# Editing an antibody against a Halosimplex NUDIX hydrolase

The target is a NUDIX hydrolase from Halosimplex, or possibly one domain of it: MTDEETRADRKERYHRVLRTVALNTGGAQHPGCRPYQIRLILCAHANLPVDGVERSVRAAVENDDLYRWTDGEGRERLTLATKPDLRGVAVYWAERGDQQRLESANRAIREVREDTGLPGKR

The starting binder is an antibody Fv: VH: EVQLVESGGGLVQPGGSLRLSCAASGFTLIRSMIHWVRQAPGKGLEWVAYIFGFKSFTSYADSVKGRFTISADTSKNTAYLQMNSLRAEDTAVYYCARVPSSGELIPGGHFGYYFDYWGQGTLVTVSS VL: DIQMTQSPSSLSASVGDRVTITCRASQSINLYLAWYQQKPGKAPKLLIYSVSNLQSGVPSRFSGSRSGTDFTLTISSLQPEDFATYYCQQGWDEPYTFGQGTKVEIK

The site centers on a target helix carrying H15, L18, R19, A22 and L23. The heavy-chain CDR-H1 and CDR-H2 loops meet this helix and reach target D65, L80, T82 and P84. CDR-H3 runs past L23 and N24 to a second helix bearing I41 and H45, where the light chain also makes contact.

Every structure and binding outcome here is computed, and none is measured. Residues are numbered sequentially along each chain, not by an antibody scheme. Each design is compared with the parent sequence, meaning the best one so far.

## Heavy-chain G103S and L105T

We begin in CDR-H3, with G to S at position 103 and L to T at position 105. G103 grazes the target around T25 and G26, while L105 rests on target H30. Which way does predicted affinity move?

Sharply downward, and the design has no reliable pose. The loop may need glycine's flexibility or leucine's greasy surface, but the pair cannot tell us which.

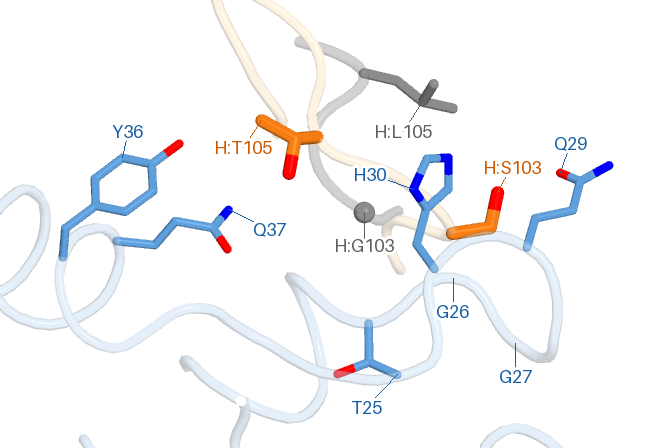
Heavy-chain G103S and L105T, laid onto the parent's pose near target T25, G26 and H30, with old side chains gray, new ones orange and target residues blue. Only one of the repeated predictions is pictured each time, with dashes for its possible hydrogen bonds; only those that persist from model to model count as bonds in the text.

## Heavy-chain P100L

This edit is P to L at position 100 in CDR-H3, where proline only brushes target L23. Should the design bind worse than the parent sequence?

No, it is predicted to bind better, and it becomes the parent sequence. Leucine also just brushes L23, so contacts do not explain the gain. Removing proline's backbone constraint may help the loop settle.

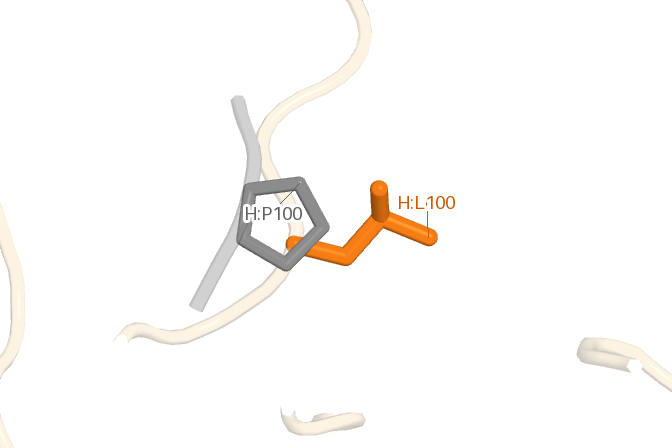
Heavy-chain P100L, with no target residue close enough to draw.

## Heavy-chain F54H

In CDR-H2, F to H at position 54 replaces a ring nestled among target L18, D65, L80 and T82. Does the design lose or gain affinity?

It loses a great deal in the prediction, and no convincing complex forms. Histidine is smaller and more polar, probably a poor match for the two target leucines.

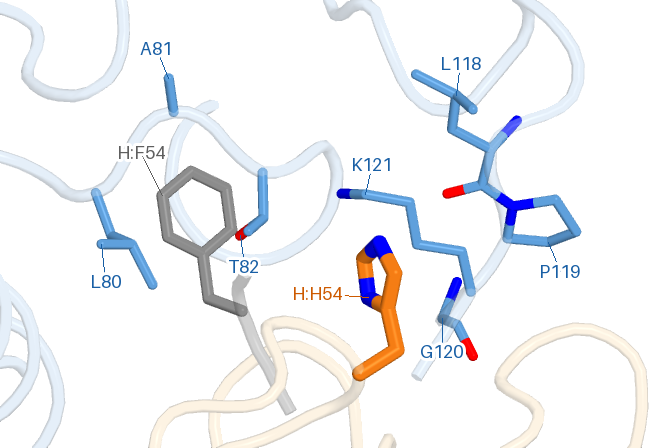
Heavy-chain F54H, laid onto the parent's pose near target L80, A81 and T82.

## Heavy-chain F52A and V99I

Here we have F to A at position 52 in CDR-H2 and V to I at position 99 in CDR-H3. F52 lies against target L18, R19 and A22, and V99 against L23. Would this design outcompete the parent sequence?

No, it is expected to lose badly, and its placement is uncertain. Stripping a large ring off the central helix is the likelier cause, though the bulkier isoleucine could contribute.

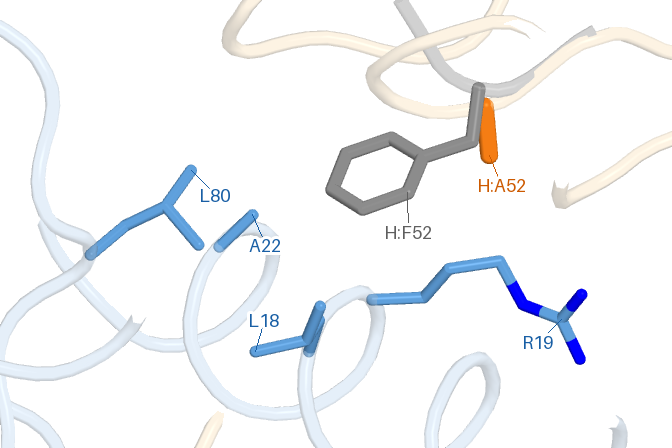
Heavy-chain F52A, laid onto the parent's pose beside target L18, R19, A22 and L80.

## Heavy-chain Y50Q

Y to Q at position 50 replaces a CDR-H2 tyrosine that hydrogen bonds to target R19. Does this strengthen, weaken or preserve binding?

It preserves it, by this estimate, and the parent sequence stays. Q50 makes no lasting contact, but heavy-chain M33 now meets target L23, and heavy-chain E104 hydrogen bonds to target H30. The tyrosine's bond seems dispensable, or these contacts compensate.

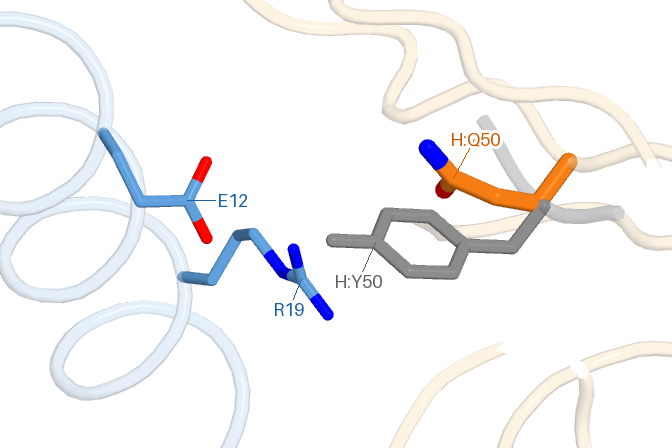
Heavy-chain Y50Q near target E12 and R19.

## Heavy-chain I30Y and F54L

This design pairs I to Y at position 30 in CDR-H1 with F to L at position 54. Both old residues touch target T82, and F54 also meets L18, D65 and L80. Where does predicted affinity go?

Far down, with no dependable pose. Leucine may fail to fill the space of a flat ring, or tyrosine may crowd the T82 loop.

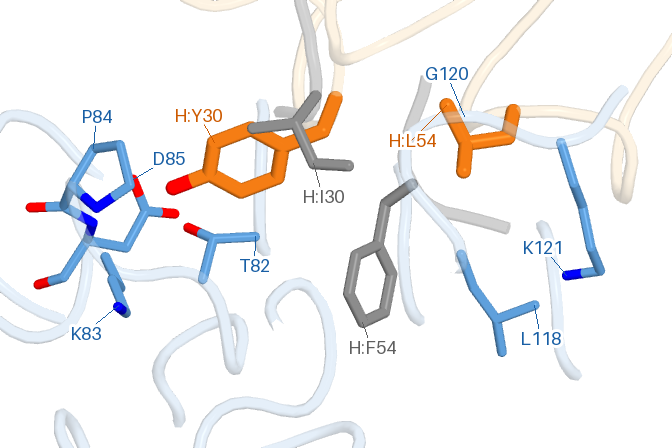
Heavy-chain F54L and I30Y, laid onto the parent's pose near target T82, P84 and D85.

## Heavy-chain K55M

K to M at position 55 changes a CDR-H2 lysine that forms a salt bridge with target D65 and a backbone hydrogen bond with target R122. Should we expect worse binding?

Yes, the prediction is worse than for the parent sequence. The backbone of M55 bonds to target D115 and R122, but the salt bridge is gone. Methionine has similar reach and no charge, which suggests the charge matters.

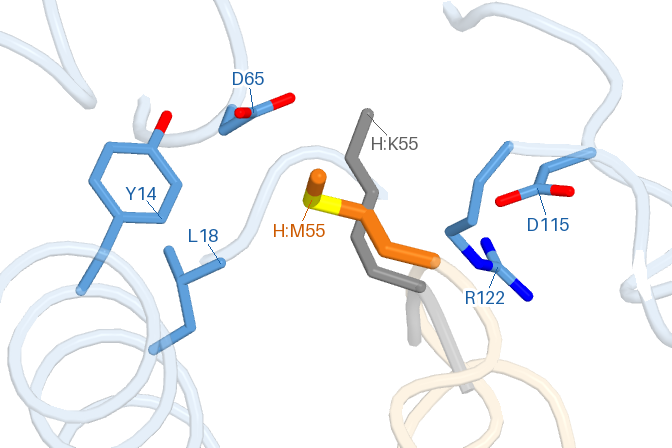
Heavy-chain K55M near target D65, D115 and R122.

## Heavy-chain F52Q

F to Q at position 52 alters the ring that covers target L18, R19 and A22. Is affinity lost or gained?

Much is predicted to be lost, and the binder finds no settled position. This single edit points directly at F52. A flexible, polar amide probably cannot replace a broad nonpolar face on the helix.

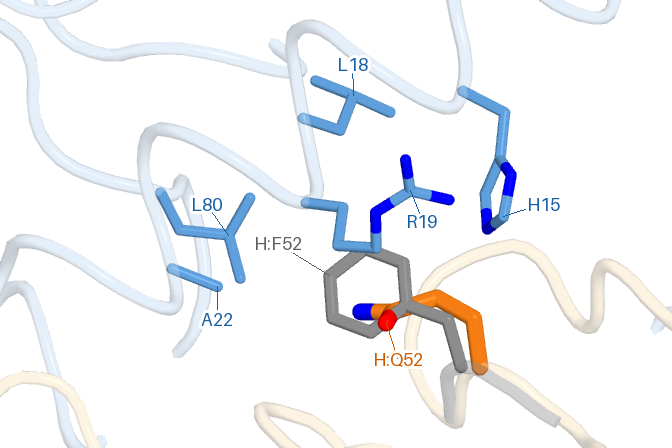
Heavy-chain F52Q beside target L18, R19, A22 and L80.

## Heavy-chain Y50Q and F57L, light-chain Y32W

The heavy chain takes Y to Q at position 50 and F to L at position 57, and the light chain Y to W at position 32. Y50 bonds to target R19, F57 leans on H15 and L18, and Y32 skims H45. Would this design outcompete the parent sequence?

Plausibly not: they are modelled as evenly matched, so the edits are dropped. L57 keeps target H15, while Q50 and W32 touch the target only lightly. Heavy-chain R31 and M33 add packing on target A22 and L23, perhaps offsetting the losses.

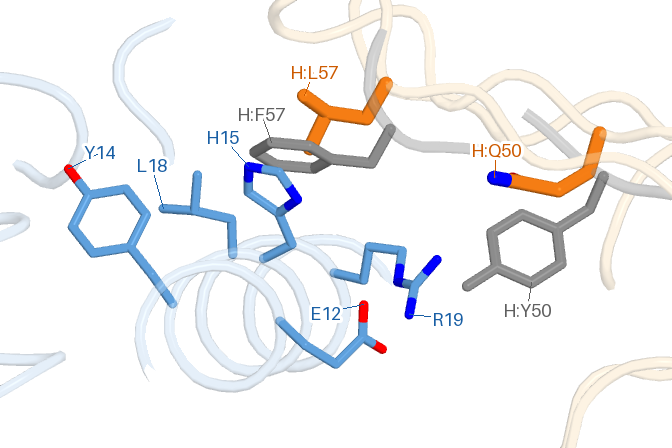
Heavy-chain F57L and Y50Q near target H15, L18 and R19.

## Heavy-chain S101A

S to A at position 101 removes a CDR-H3 hydroxyl in slight contact with target A22, L23 and T25. Is binding strengthened, weakened or preserved?

Preserved, by this calculation, and the serine stays. A101 sits against target L23, and heavy-chain T74 picks up target T116. Either small side chain appears to fit.

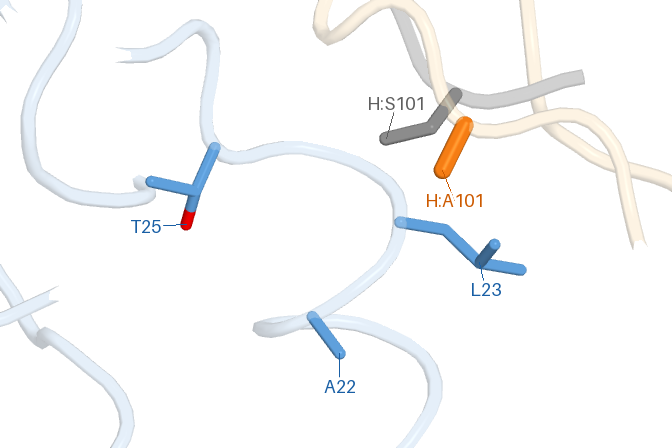
Heavy-chain S101A beside target A22, L23 and T25.

## Heavy-chain F54Y, S102I and H110I

The edits are F to Y at position 54, S to I at position 102 and H to I at position 110. F54 sits among target L18, D65, L80 and T82, S102 grazes L23 and T25, and the backbone of H110 bonds to N24. Which way does predicted affinity move?

Upward, and this becomes the parent sequence. Y54 keeps the ring's packing and adds a hydrogen bond to target D65. I102 makes a backbone-to-backbone bond with target L23, and I110 keeps the bond to N24. An aromatic ring with a polar tip plausibly suits a greasy patch edged by an acid, but no edit can take sole credit.

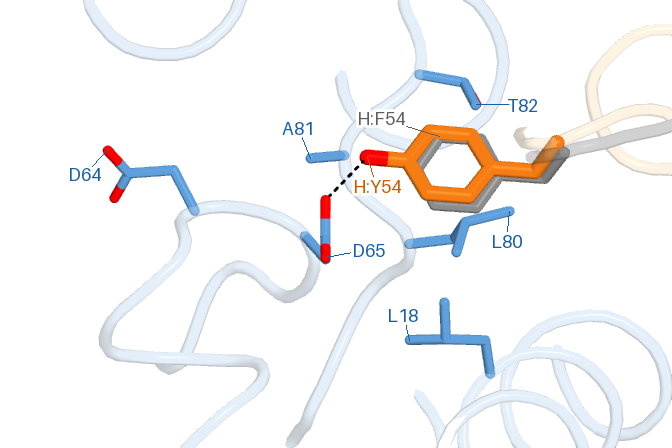
Heavy-chain F54Y among target L18, D65, L80 and T82.

## Heavy-chain G109L and F111A

In CDR-H3 we have G to L at position 109 and F to A at position 111. G109 hardly reaches target N24, Q37 and I41, while F111 covers L40, I41 and H45. Should this bind worse than the parent sequence?

No, it is predicted to bind about the same, and it is not kept. L109 settles on target Q37 and I41, while A111 retains only I41. Contacts also shift around heavy-chain positions 101 to 104. Packing gained at one position may cancel packing lost at the other.

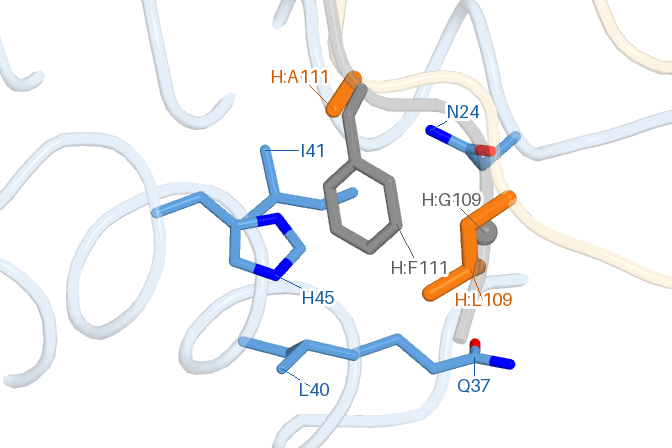
Heavy-chain G109L and F111A near target Q37, L40, I41 and H45.

## Heavy-chain F52L and S101A, light-chain N30T

The heavy chain takes F to L at position 52 and S to A at position 101, and the light chain N to T at position 30. F52 covers target L18, R19 and A22. S101 now hydrogen bonds to the backbone of target L23, and N30 to that of target H45. Does the design lose or gain affinity?

It is computed to lose heavily, with no trustworthy pose. Since S101A was tolerated earlier and other F52 replacements fared badly, the missing ring is the main suspect. Lost hydrogen bonds may add to the damage.

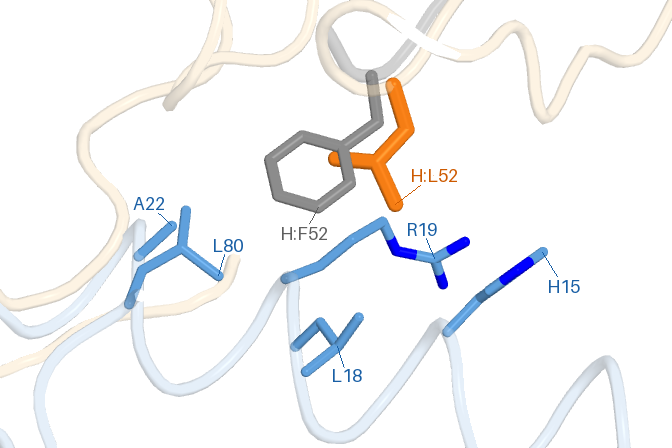
Heavy-chain F52L, laid onto the parent's pose beside target L18, R19 and A22.

## Heavy-chain Y50D and G103H

Y to D at position 50 comes with G to H at position 103. Y50 bonds to target R19, and G103 skirts N24, T25, G26 and H30. Would this design outcompete the parent sequence?

No, it is expected to lose. Neither new residue holds a contact, so D50 does not pair with target R19. Heavy-chain I102 gains packing, but S101 loses its bond to target L23 and E104 leaves target H30. Glutamine was tolerated at 50, so the cause may be the new charge or the lost glycine.

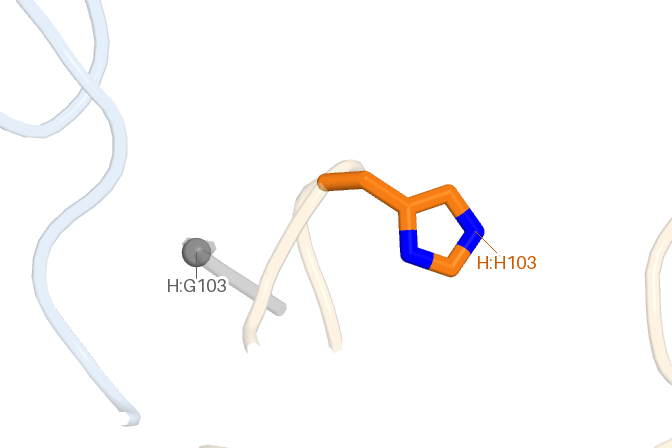
Heavy-chain G103H, with the old binder laid onto the new pose and no target residue close enough to draw.

## Heavy-chain T28D and M33I

In CDR-H1, the edits are T to D at position 28 and M to I at position 33. T28 rests on target P84, and M33 on target R19. Do they strengthen, weaken or preserve binding?

They strengthen it, by this estimate, and both enter the parent sequence. D28 still touches P84, while I33 spans R19 and L23. Wider nonpolar contact with the helix is a plausible reason, though neither edit is tested alone.

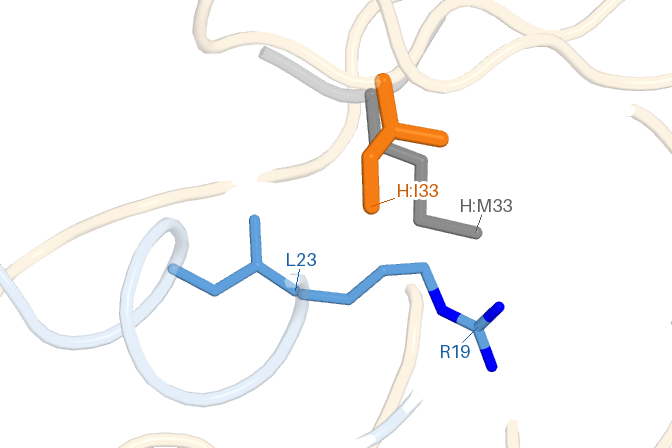
Heavy-chain M33I beside target R19 and L23.

## Heavy-chain G109L

G to L at position 109 now comes alone, with F111 in place. The glycine makes only glancing contact with target N24 and Q37. Where does predicted affinity go?

Up, giving a new parent sequence. L109 fits against target N24, Q37 and I41, apparently filling space that glycine leaves empty. Elsewhere, heavy-chain R31, F57 and I102 gain contacts while S101 and E104 lose some. The result suggests that F111A masked a benefit earlier, although the parent sequences differ.

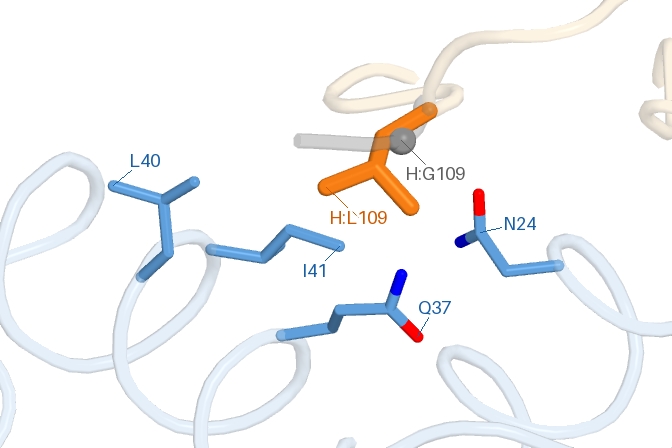
Heavy-chain G109L near target N24, Q37, L40 and I41.

## Light-chain L31N

L to N at position 31 changes a CDR-L1 residue with no consistent target contact. Should the design bind worse?

No, it is predicted to match the parent sequence, which stays. N31 does not engage the target either, which probably explains the indifference. Heavy-chain F57 picks up target E12 without evident benefit.

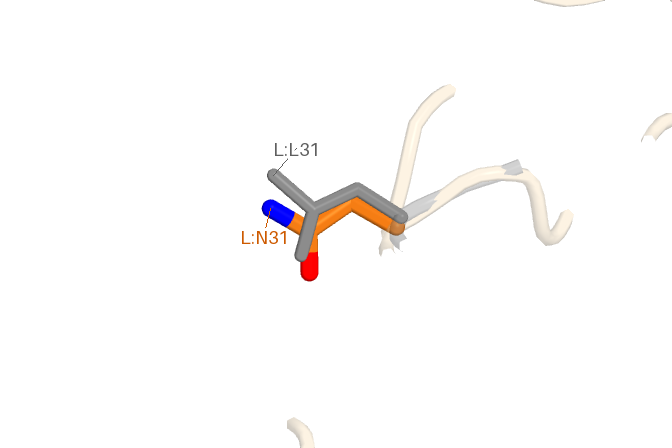
Light-chain L31N, with no target residue close enough to draw.

## What the predictions favor

The best design overall carries heavy-chain T28D, M33I, F54Y, P100L, S102I, G109L and H110I. It is predicted to bind far better than the start, with a confidently modelled interface.

Its sequence is: VH: EVQLVESGGGLVQPGGSLRLSCAASGFDLIRSIIHWVRQAPGKGLEWVAYIFGYKSFTSYADSVKGRFTISADTSKNTAYLQMNSLRAEDTAVYYCARVLSIGELIPGLIFGYYFDYWGQGTLVTVSS VL: DIQMTQSPSSLSASVGDRVTITCRASQSINLYLAWYQQKPGKAPKLLIYSVSNLQSGVPSRFSGSRSGTDFTLTISSLQPEDFATYYCQQGWDEPYTFGQGTKVEIK

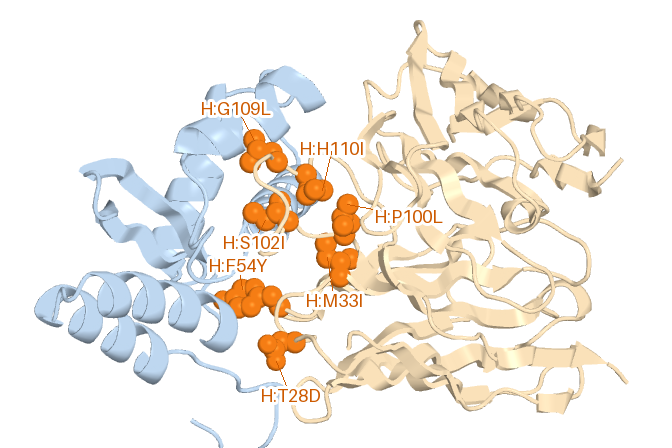
The whole final complex, with the target pale blue, the binder pale orange and side chains that differ from the start as orange spheres.

Above all, the predictions favor aromatic rings in heavy-chain CDR-H2: phenylalanine at 52 against target L18, R19 and A22, and tyrosine or phenylalanine at 54 beside L80 and T82. Next door, they favor a positive charge at heavy-chain 55 to pair with target D65.

Around that core, the favored design places heavy-chain I33 on target R19 and L23, and heavy-chain L109 and F111 on the helix bearing I41. Heavy-chain I102 and I110 hold target L23 and N24 through backbone bonds. Heavy-chain R31 pairs with target D85, though no edit tests it. Leucine is preferred to proline at heavy-chain 100, for reasons the contacts leave open.

Heavy-chain 50 tolerates glutamine, heavy-chain 57 and 101 allow modest changes, and light-chain 31 seems to matter little. The predictions argue against giving up the ring at heavy-chain 52, putting histidine at 54 or removing the charge at 55. They also suggest caution with leucine at heavy-chain 54 and with replacing heavy-chain G103, although those edits appear only alongside others.